The binder covered one face of a helix near the N-terminus of Snurportin-1 from teleost fish, where tyrosines and aliphatic side chains lay among lysines and arginines. It also reached an arginine-rich helical stretch and a patch near the target's C-terminus.

Target sequence: MAFPAQDPYVLKASCKTYYETIRKTYRMNQEDNLQKKEDMIAARRRQRRRRLIKSRANVLQTEEERAIWTTVTVDMVSDEEDAILDGKPVWIVRPPERSTELSELCGVLQKRLDANQKYVLTHHARVGAERIDH

Starting design, a three-helix minibinder of 66 residues: NSSSSLSDEELEEQLQHFIQLFKIIRNSGLFDKETVEEIKEYVVDLLIEMGYDDEAEEFAEKYENQ

Here is the predicted structure of the unmutated complex.
């Protein structure tokens, strides 16, 4: 264990290094096993869609919104795919084909989530829109 | 010699050691709130990247003071 108890600055720097080392090692392991990587990516996408439905349900405000949301299935919300942008971990948003009405609601609900500090602290920054332009 | 990659178990052990390090830092009283929060964010970010989304939320809630 490499924890210099007498110097808080050195301990903080050691924590950053430890974080970066674990992250780099995890990524290298994913590159070494392509089939396992593909399986994990697929499972992670599914899990994130399920959670997104639950998270967005918690920020519904109107009866109209609730009525729409009761019809939403896991295939109607966006995937959130891991990526690195400018050295920072982000989530690329990949919306499914869906109605304009639902896409606009998803955008509204996502803005409410992004204003919640607990949500922001446990989610990577999102890149991309909840709506397909094309 | 083993392969160049670490096992999933070894990575999990490293993650658990980092979580233990966070707890030591938090309980030490040697760091201001901003520093402890920064290290907490490293743990949360790592949990998310490794696919432990539920654990990241539980961790963030457990160590939310106030």
């Amino acid at each position: 264990m490499a924890f210099p108890a007498q110097d808080p600055y050195v301990l903080k720097a050691s924590c950053k290094t430890y974080y970066e080392t674990i992250r780099k090692t995890y990524r290298m392991n994913q590159e070494d096993n392509l089939q396992k990587k593909e399986d994990m990516i697929a499972a992670r996408r599914r899990q994130r869609r399920r959670r997104l439905i639950k998270s967005r349900a918690n920020v519904l405000q109107t009866e109209e919104e609730r009525a729409i949301w009761t019809t939403v299935t896991v295939d109607m919300v966006s995937d959130e795919e891991d990526a690195i942008l400018d050295g920072k971990p982000v989530w690329i948003v990949r919306p499914p084909e869906r109605s304009t009405e639902l896409s606009e609601l998803c955008g509204v609900l996502q803005k409410r989530l992004d204003a919640n500090q607990k949500y922001v602290l446990t989610h990577h920054a999102r890149v991309g829109a909840e709506r397909i332009d094309h | 010699n083993s392969s160049s990659s670490l096992s999933d178990e070894e990575l999990e052990e490293q993650l658990q050691h980092f979580i233990q390090l966070f707890k030591i830092i938090r309980n030490s009283g040697l760091f201001d709130k901003e520093t402890v929060e920064e290290i907490k964010e490293y743990v949360v970010d790592l949990l998310i990247e490794m696919g432990y989304d539920d654990e990241a939320e539980e961790f963030a809630e457990k160590y939310e003071n106030q």

All structures and binding outcomes here came from computation, not experiment. In each trial a script swapped binder residues in the reference, meaning the best design up to that point.

## Trial 1

The swaps were Ile25→Leu, Asp53→Glu and Glu57→Asp. On the target, Ile25 had rested on Leu11, Asp53 had paired with Arg48 and touched Arg51, and Glu57 had grazed Thr122. Predicted affinity increased, and this variant became the reference.

Glu53 formed salt bridges with both arginines, while Asp57 paired with Arg51 and hydrogen-bonded to Thr122. Leu25 made only faint contact, and binder Asp54 lost its bridge to Arg51. Better-placed acids may explain the gain, though no swap was tested alone.

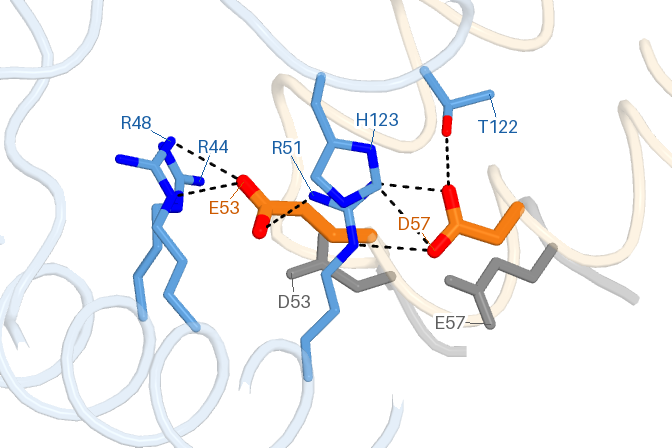
Asp53→Glu and Glu57→Asp near target Arg48, Arg51 and Thr122, with old side chains gray, new ones orange and target residues blue. Here and below, any dashes link polar atoms that lie close in one sampled model; the text follows the consensus of the predictions, so the two can differ.

## Trial 2

Glu49→Tyr came with Glu64→Phe. Glu49 had lain against target Arg23 and Tyr26 and paired with Arg27; Glu64 had brushed target Lys118. The pair was expected to enhance affinity greatly and was carried forward.

Tyr49 gave up the salt bridge but contacted all three residues, and Phe64 settled against target Gln117, Lys118 and Leu121. Binder Asp45 also gained a bridge to Arg23. Either ring, or both, may have helped by covering the hydrocarbon parts of long target side chains.

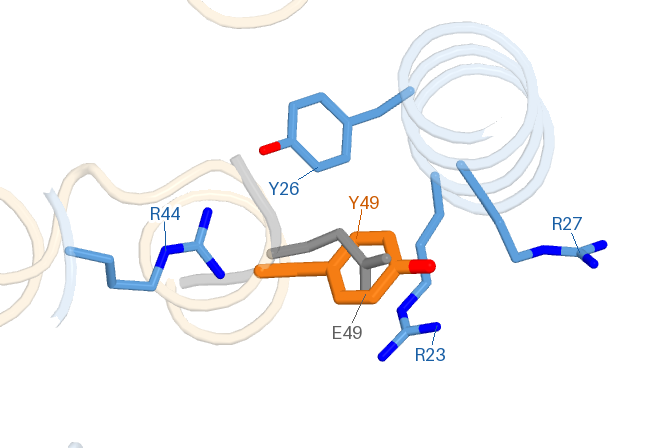
Glu49→Tyr with target Arg23, Tyr26, Arg27 and Arg44.

## Trial 3

Asp54→Gln changed a residue that had only skimmed target Gln47 and Arg51. By the model, the variant was far less likely to bind, and it was dropped.

Gln54 held no lasting contact. Such small contact changes hardly explain the result, but a negative charge near the arginines may have mattered even without direct pairing.

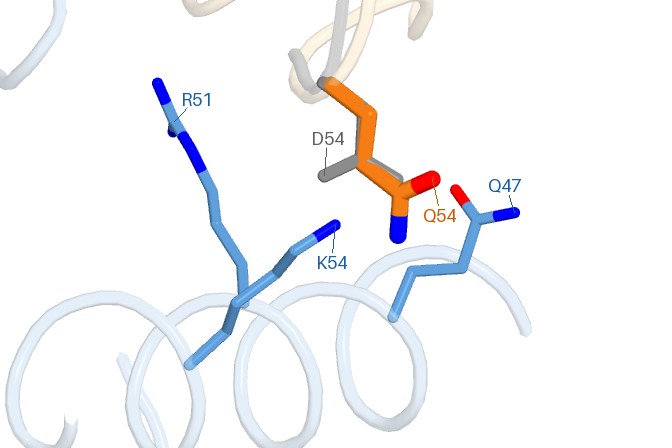
Asp54→Gln with target Gln47, Arg51 and Lys54.

## Trial 4

Gln66→Leu altered the binder's last residue, which had made no stable contact. The variant was expected to be a stronger binder and became the reference.

Leu66 lay against target Gln117, Lys118 and Leu121, probably anchoring the tail by burying nonpolar surface.

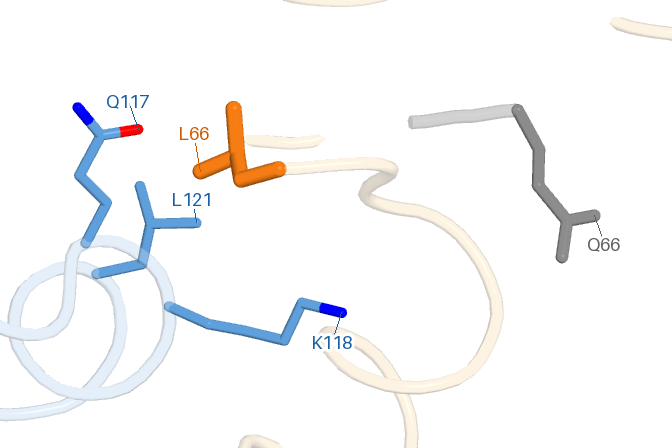
Gln66→Leu with target Gln117, Lys118 and Leu121, the old binder superimposed on the new pose.

## Trial 5

This trial combined Gln14→Thr, Glu53→Asn and Asp57→Ile. Gln14 had hydrogen-bonded to target Tyr18 and touched Ile22, while the two acids had between them engaged target Arg48, Arg51 and Thr122. The set was computed to be strongly unfavorable, so the reference stood.

The binder could not be placed reliably, leaving its new contacts unknown. Removing acids that faced arginines was one plausible cause.

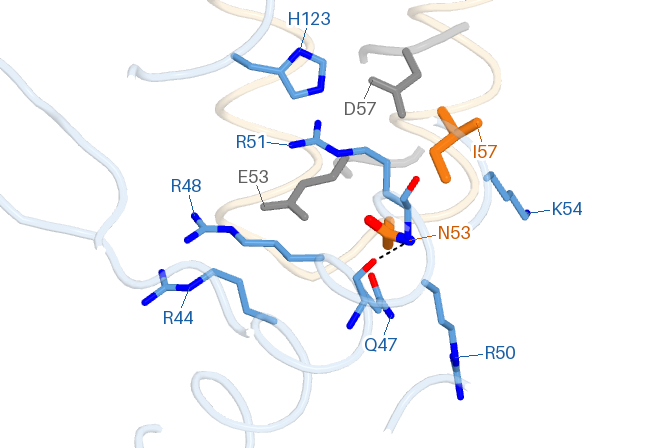
Glu53→Asn and Asp57→Ile with target residues including Arg48 and Arg51.

## Trial 6

Ser5→Asp accompanied Leu46→Ile. Ser5, in the opening loop, had hydrogen-bonded to target Asn29; Leu46, in helix 2, had nestled among target Tyr19, Ile22 and Arg23. Predicted affinity decreased sharply, and neither swap was kept.

Asp5 scarcely reached Asn29. Ile46 retained its partners, but binder Asp45 lost its salt bridge and Tyr49 its contact with target Arg27. The missing hydrogen bond, or a shift forced by the β-branched isoleucine, could have been responsible.

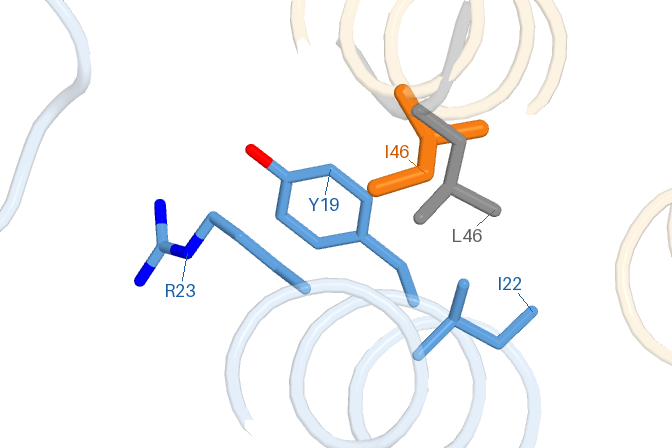
Leu46→Ile with target Tyr19, Ile22 and Arg23.

## Trial 7

The swaps were Leu30→Met, Ala56→Leu and Ala60→Leu. Leu30 had grazed target Pro8, and both alanines had lightly touched target Thr122. The result was expected to be a much weaker binder and was set aside.

Met30 reached target Leu11 and both leucines pressed on Thr122. However, binder Ile48 lost Thr122, Asp57 its salt bridge, and Phe64 its contact with target Leu121. Added bulk on helix 3 may have displaced these neighbors.

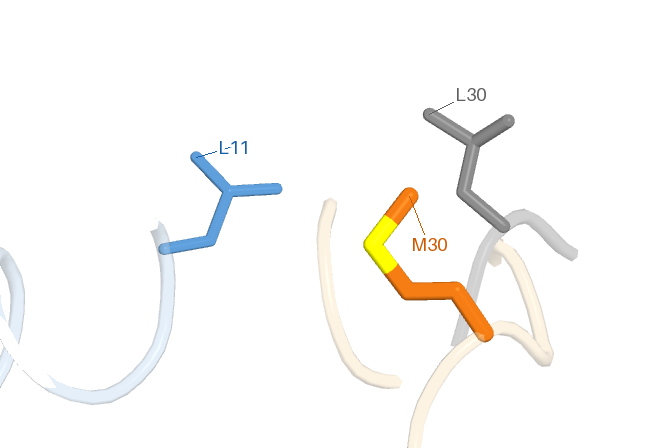
Leu30→Met with target Leu11.

## Trial 8

Ser5→Gly was paired with Asp45→Ile. Ser5 had hydrogen-bonded to target Asn29, and Asp45 to target Tyr19 while bridging to Arg23. Together the swaps were expected to reduce affinity greatly, leaving the reference unchanged.

Gly5 lost contact, and Ile45 touched target Tyr19, Pro89 and His124. The new packing apparently could not replace the polar bonds.

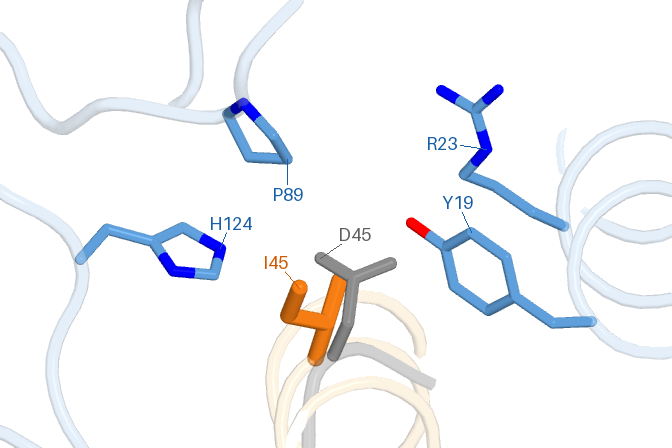
Asp45→Ile with target Tyr19, Arg23, Pro89 and His124.

## Trial 9

Gly51→Lys and Leu66→Glu changed two loop positions. Gly51 had skimmed target Arg44 and Gln47, and Leu66 had covered the target's Leu121 patch. The model rated the variant far less likely to bind, and it was discarded.

Lys51 paired with target Asp82 but sat near the like charge of Arg48, while Glu66 no longer held the patch. Repulsion and lost nonpolar contact could both have contributed.

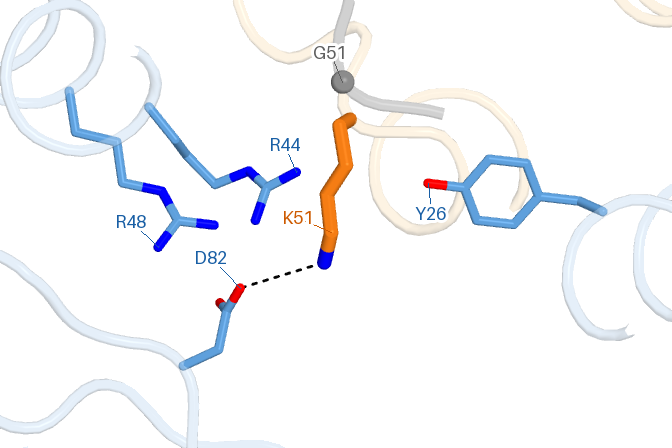
Gly51→Lys with target Tyr26, Arg44, Arg48 and Asp82.

## Trial 10

Gln14→Met, Tyr42→Ile and Met50→Gln were made together. Along the target helix, Gln14 had contacted Tyr18 and Ile22, Tyr42 had covered Lys16 and Tyr19, and Met50 had met Tyr26. A large decrease in predicted affinity followed, and none was retained.

No dependable bound arrangement emerged, so contacts could not explain the loss. Disturbing several supports along one helix may have been too much.

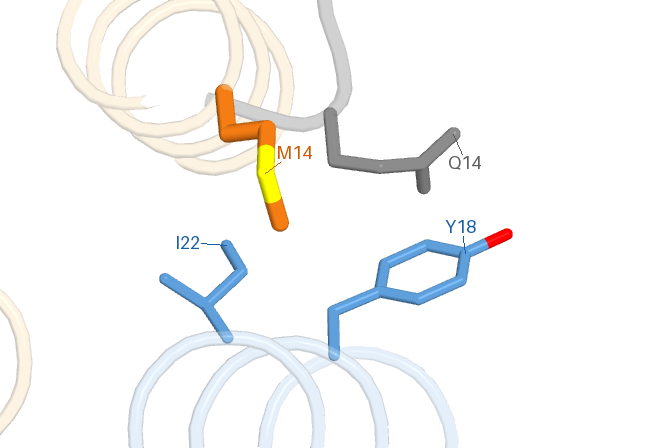
Gln14→Met with target Tyr18 and Ile22.

## Trial 11

This trial joined Leu21→Val, Thr35→Phe and Asp45→Phe. Leu21 had rested on target Cys15 and Tyr18, Thr35 on target Lys12, and Asp45 had bonded to target Tyr19 and Arg23. The combination was computed to be highly unfavorable and was not kept.

Both rings found contacts, but Val21 hardly reached Cys15, position 45 lost its polar bonds, and binder Glu38 lost its bridge to Lys12. As in trial 8, nonpolar bulk seemed a poor substitute for charge pairing.

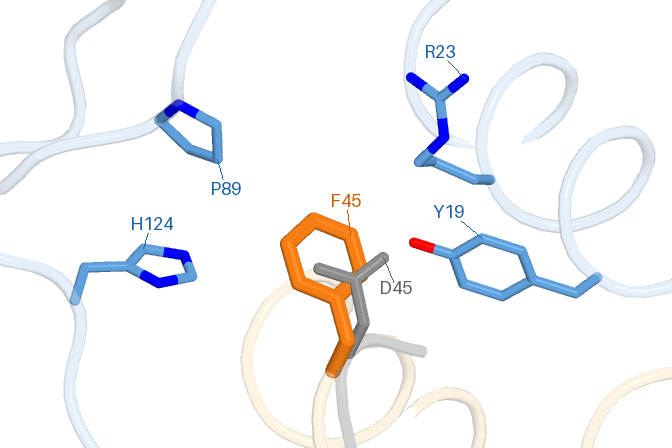
Asp45→Phe with target Tyr19, Arg23, Pro89 and His124.

## Trial 12

Met50→Leu changed the end of helix 2, where methionine had leaned on target Tyr26. This swap alone was expected to reduce affinity steeply, so Met50 stayed.

The model found no convincing placement for the variant. The site may have needed a side chain both flexible and nonpolar, which neither branched leucine nor the earlier glutamine fully supplied.

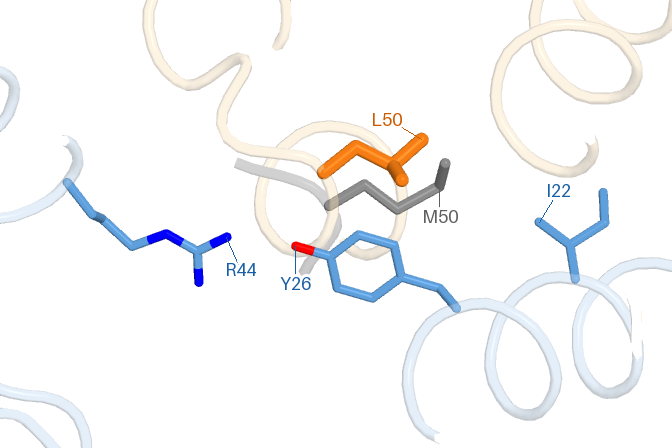
Met50→Leu with target Ile22, Tyr26 and Arg44, the variant superimposed on the earlier design's pose.

## Trial 13

Phe31→Tyr added a hydroxyl to a loop residue that had covered target Pro8 and Leu11. Predicted affinity was essentially unchanged, and the reference kept Phe31.

Tyr31 held Leu11 but not Pro8, suggesting that either aromatic ring was adequate here.

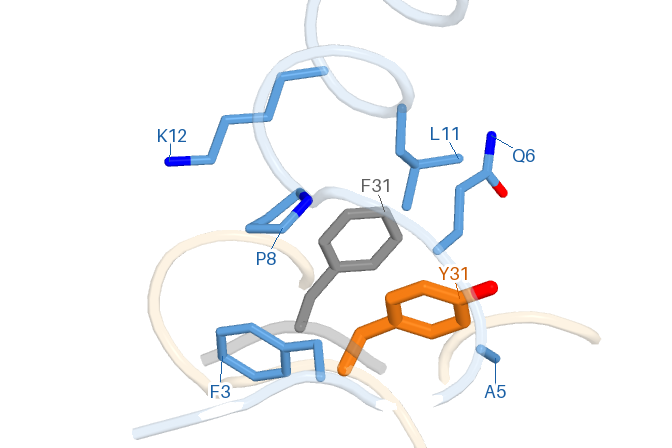
Phe31→Tyr with target residues including Pro8, Leu11 and Lys12.

## Trial 14

Leu66→Ile changed the residue lying on target Gln117, Lys118 and Leu121. The swap was computed to be about neutral and was not adopted.

Ile66 kept those partners and added a backbone hydrogen bond to Lys118. Given the glutamine and glutamate variants, nonpolar character seemed to matter more than exact shape.

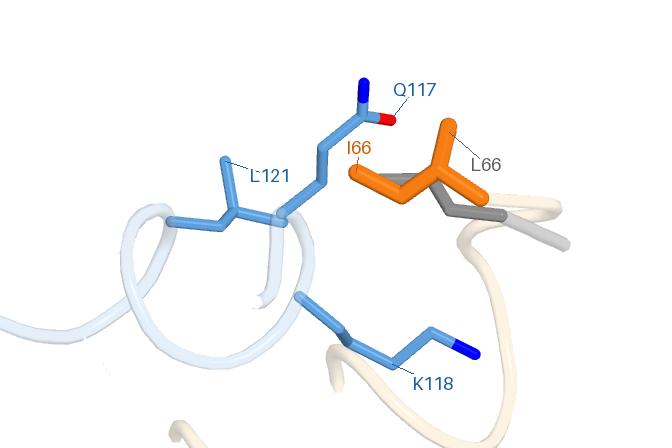
Leu66→Ile with target Gln117, Lys118 and Leu121.

## Trial 15

The swaps were Phe18→Ile and Phe31→Ile. Phe18, in helix 1, had spanned target Cys15, Tyr18, Tyr19 and Ile22; Phe31 had covered target Pro8 and Leu11. A much weaker binder was expected, and both phenylalanines stayed.

Ile18 no longer reached target Ile22, Ile31 lost target Leu11, and binder Gln14 lost its hydrogen bond. The smaller side chains probably filled these sites less well.

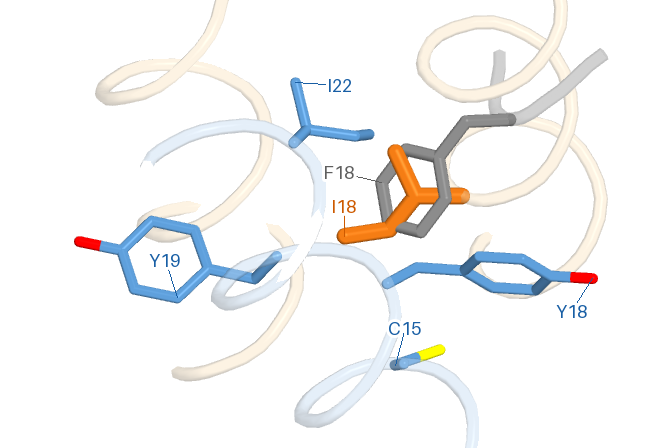
Phe18→Ile with target Cys15, Tyr18, Tyr19 and Ile22.

## Trial 16

Phe18→Met came with Ile48→Ala. Phe18 had sat among target Cys15, Tyr18, Tyr19 and Ile22, and Ile48 against target Thr122. Binding became far less likely, by the model, and the reference remained.

Met18 kept only Cys15 and Tyr18, and Ala48 fell out of contact. This again suggested a need for the ring's breadth, although Phe18 was never swapped alone.

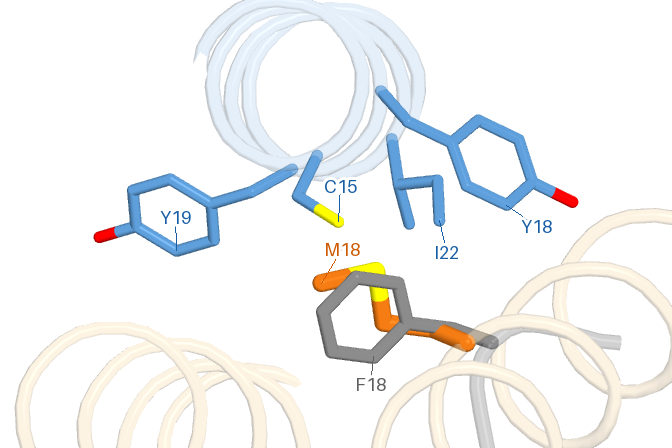
Phe18→Met with target Cys15, Tyr18, Tyr19 and Ile22.

## Trial 17

Tyr49→Val replaced the ring lying across target Arg23, Tyr26 and Arg27. Predicted affinity decreased greatly, so Tyr49 was retained.

Val49 kept Arg23, Tyr26 and a backbone hydrogen bond to target Arg44, but missed Arg27. Both glutamate and tyrosine had reached that arginine, so side-chain length probably mattered.

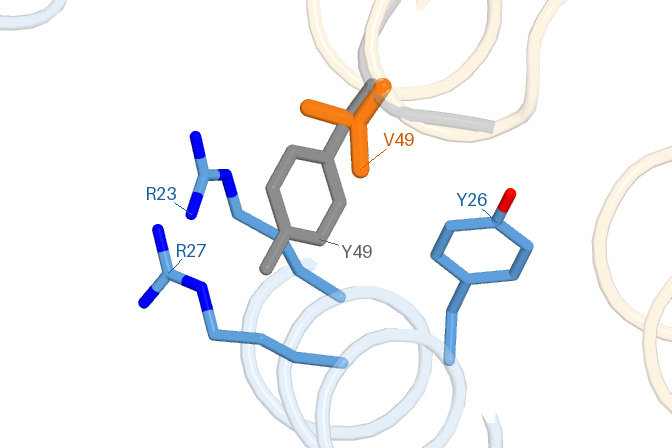
Tyr49→Val with target Arg23, Tyr26 and Arg27.

## Trial 18

Leu25→Ala shortened a helix 1 residue that had only brushed target Leu11 and Cys15. It was computed to be very unfavorable and was not carried forward.

Ala25 made no persistent contact, binder Gln14 lost its bond to target Tyr18, and binder Tyr49 slipped off target Arg27. Direct contacts explained little; a bulky residue here may have braced the binder's own fold.

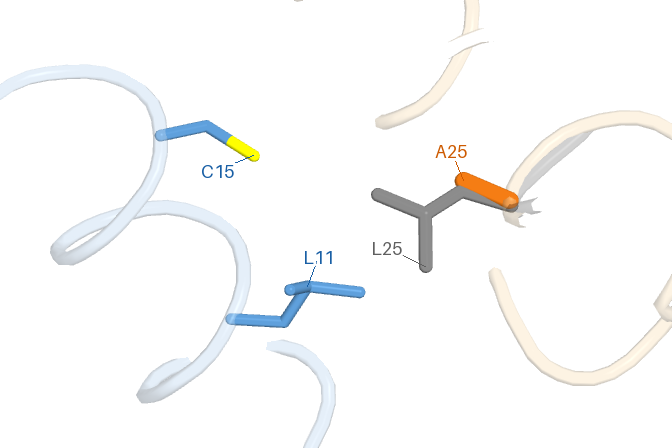
Leu25→Ala with target Leu11 and Cys15.

## The final design

The best design was the reference from trial 4, carrying Ile25→Leu, Glu49→Tyr, Asp53→Glu, Glu57→Asp, Glu64→Phe and Gln66→Leu. Its interface was modelled with confidence, and it was expected to be a far stronger binder than the start.

Final sequence: NSSSSLSDEELEEQLQHFIQLFKILRNSGLFDKETVEEIKEYVVDLLIYMGYEDEADEFAEKYFNL

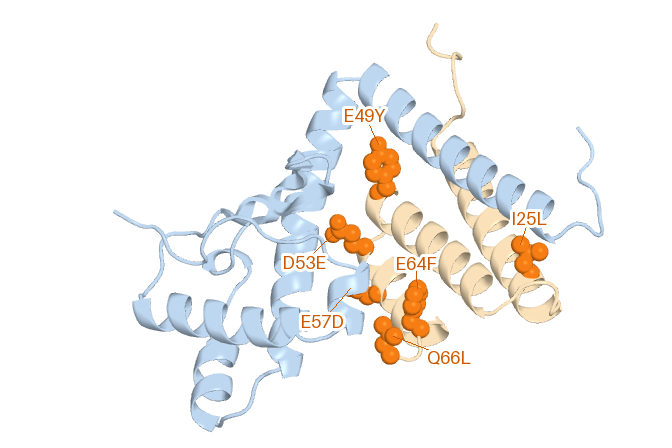
The whole final complex, with the target pale blue, the binder pale orange and side chains that differ from the start as orange spheres.

Against the target's N-terminal helix, the predictions favored large, mostly nonpolar binder side chains: Phe18, Leu21, Tyr42, Leu46, Tyr49, Met50 and an aromatic ring at 31, with Leu25 in support. Single swaps backed Leu25, Tyr49 and Met50, while the case for the others rested mainly on contacts and combined swaps. Binder Ser5 and Gln14 added hydrogen bonds alongside.

They also favored acids at binder positions 45, 53, 54 and 57, near target Arg23, Arg48 and Arg51, and a nonpolar tail, Phe64 with leucine or isoleucine at 66, over the target's Leu121 patch. They disfavored variants that neutralized those acids, shrank the large side chains, put leucine at 50 or isoleucine at 46, enlarged Ala56 and Ala60, or combined a lysine beside the target's arginines with a charged tail.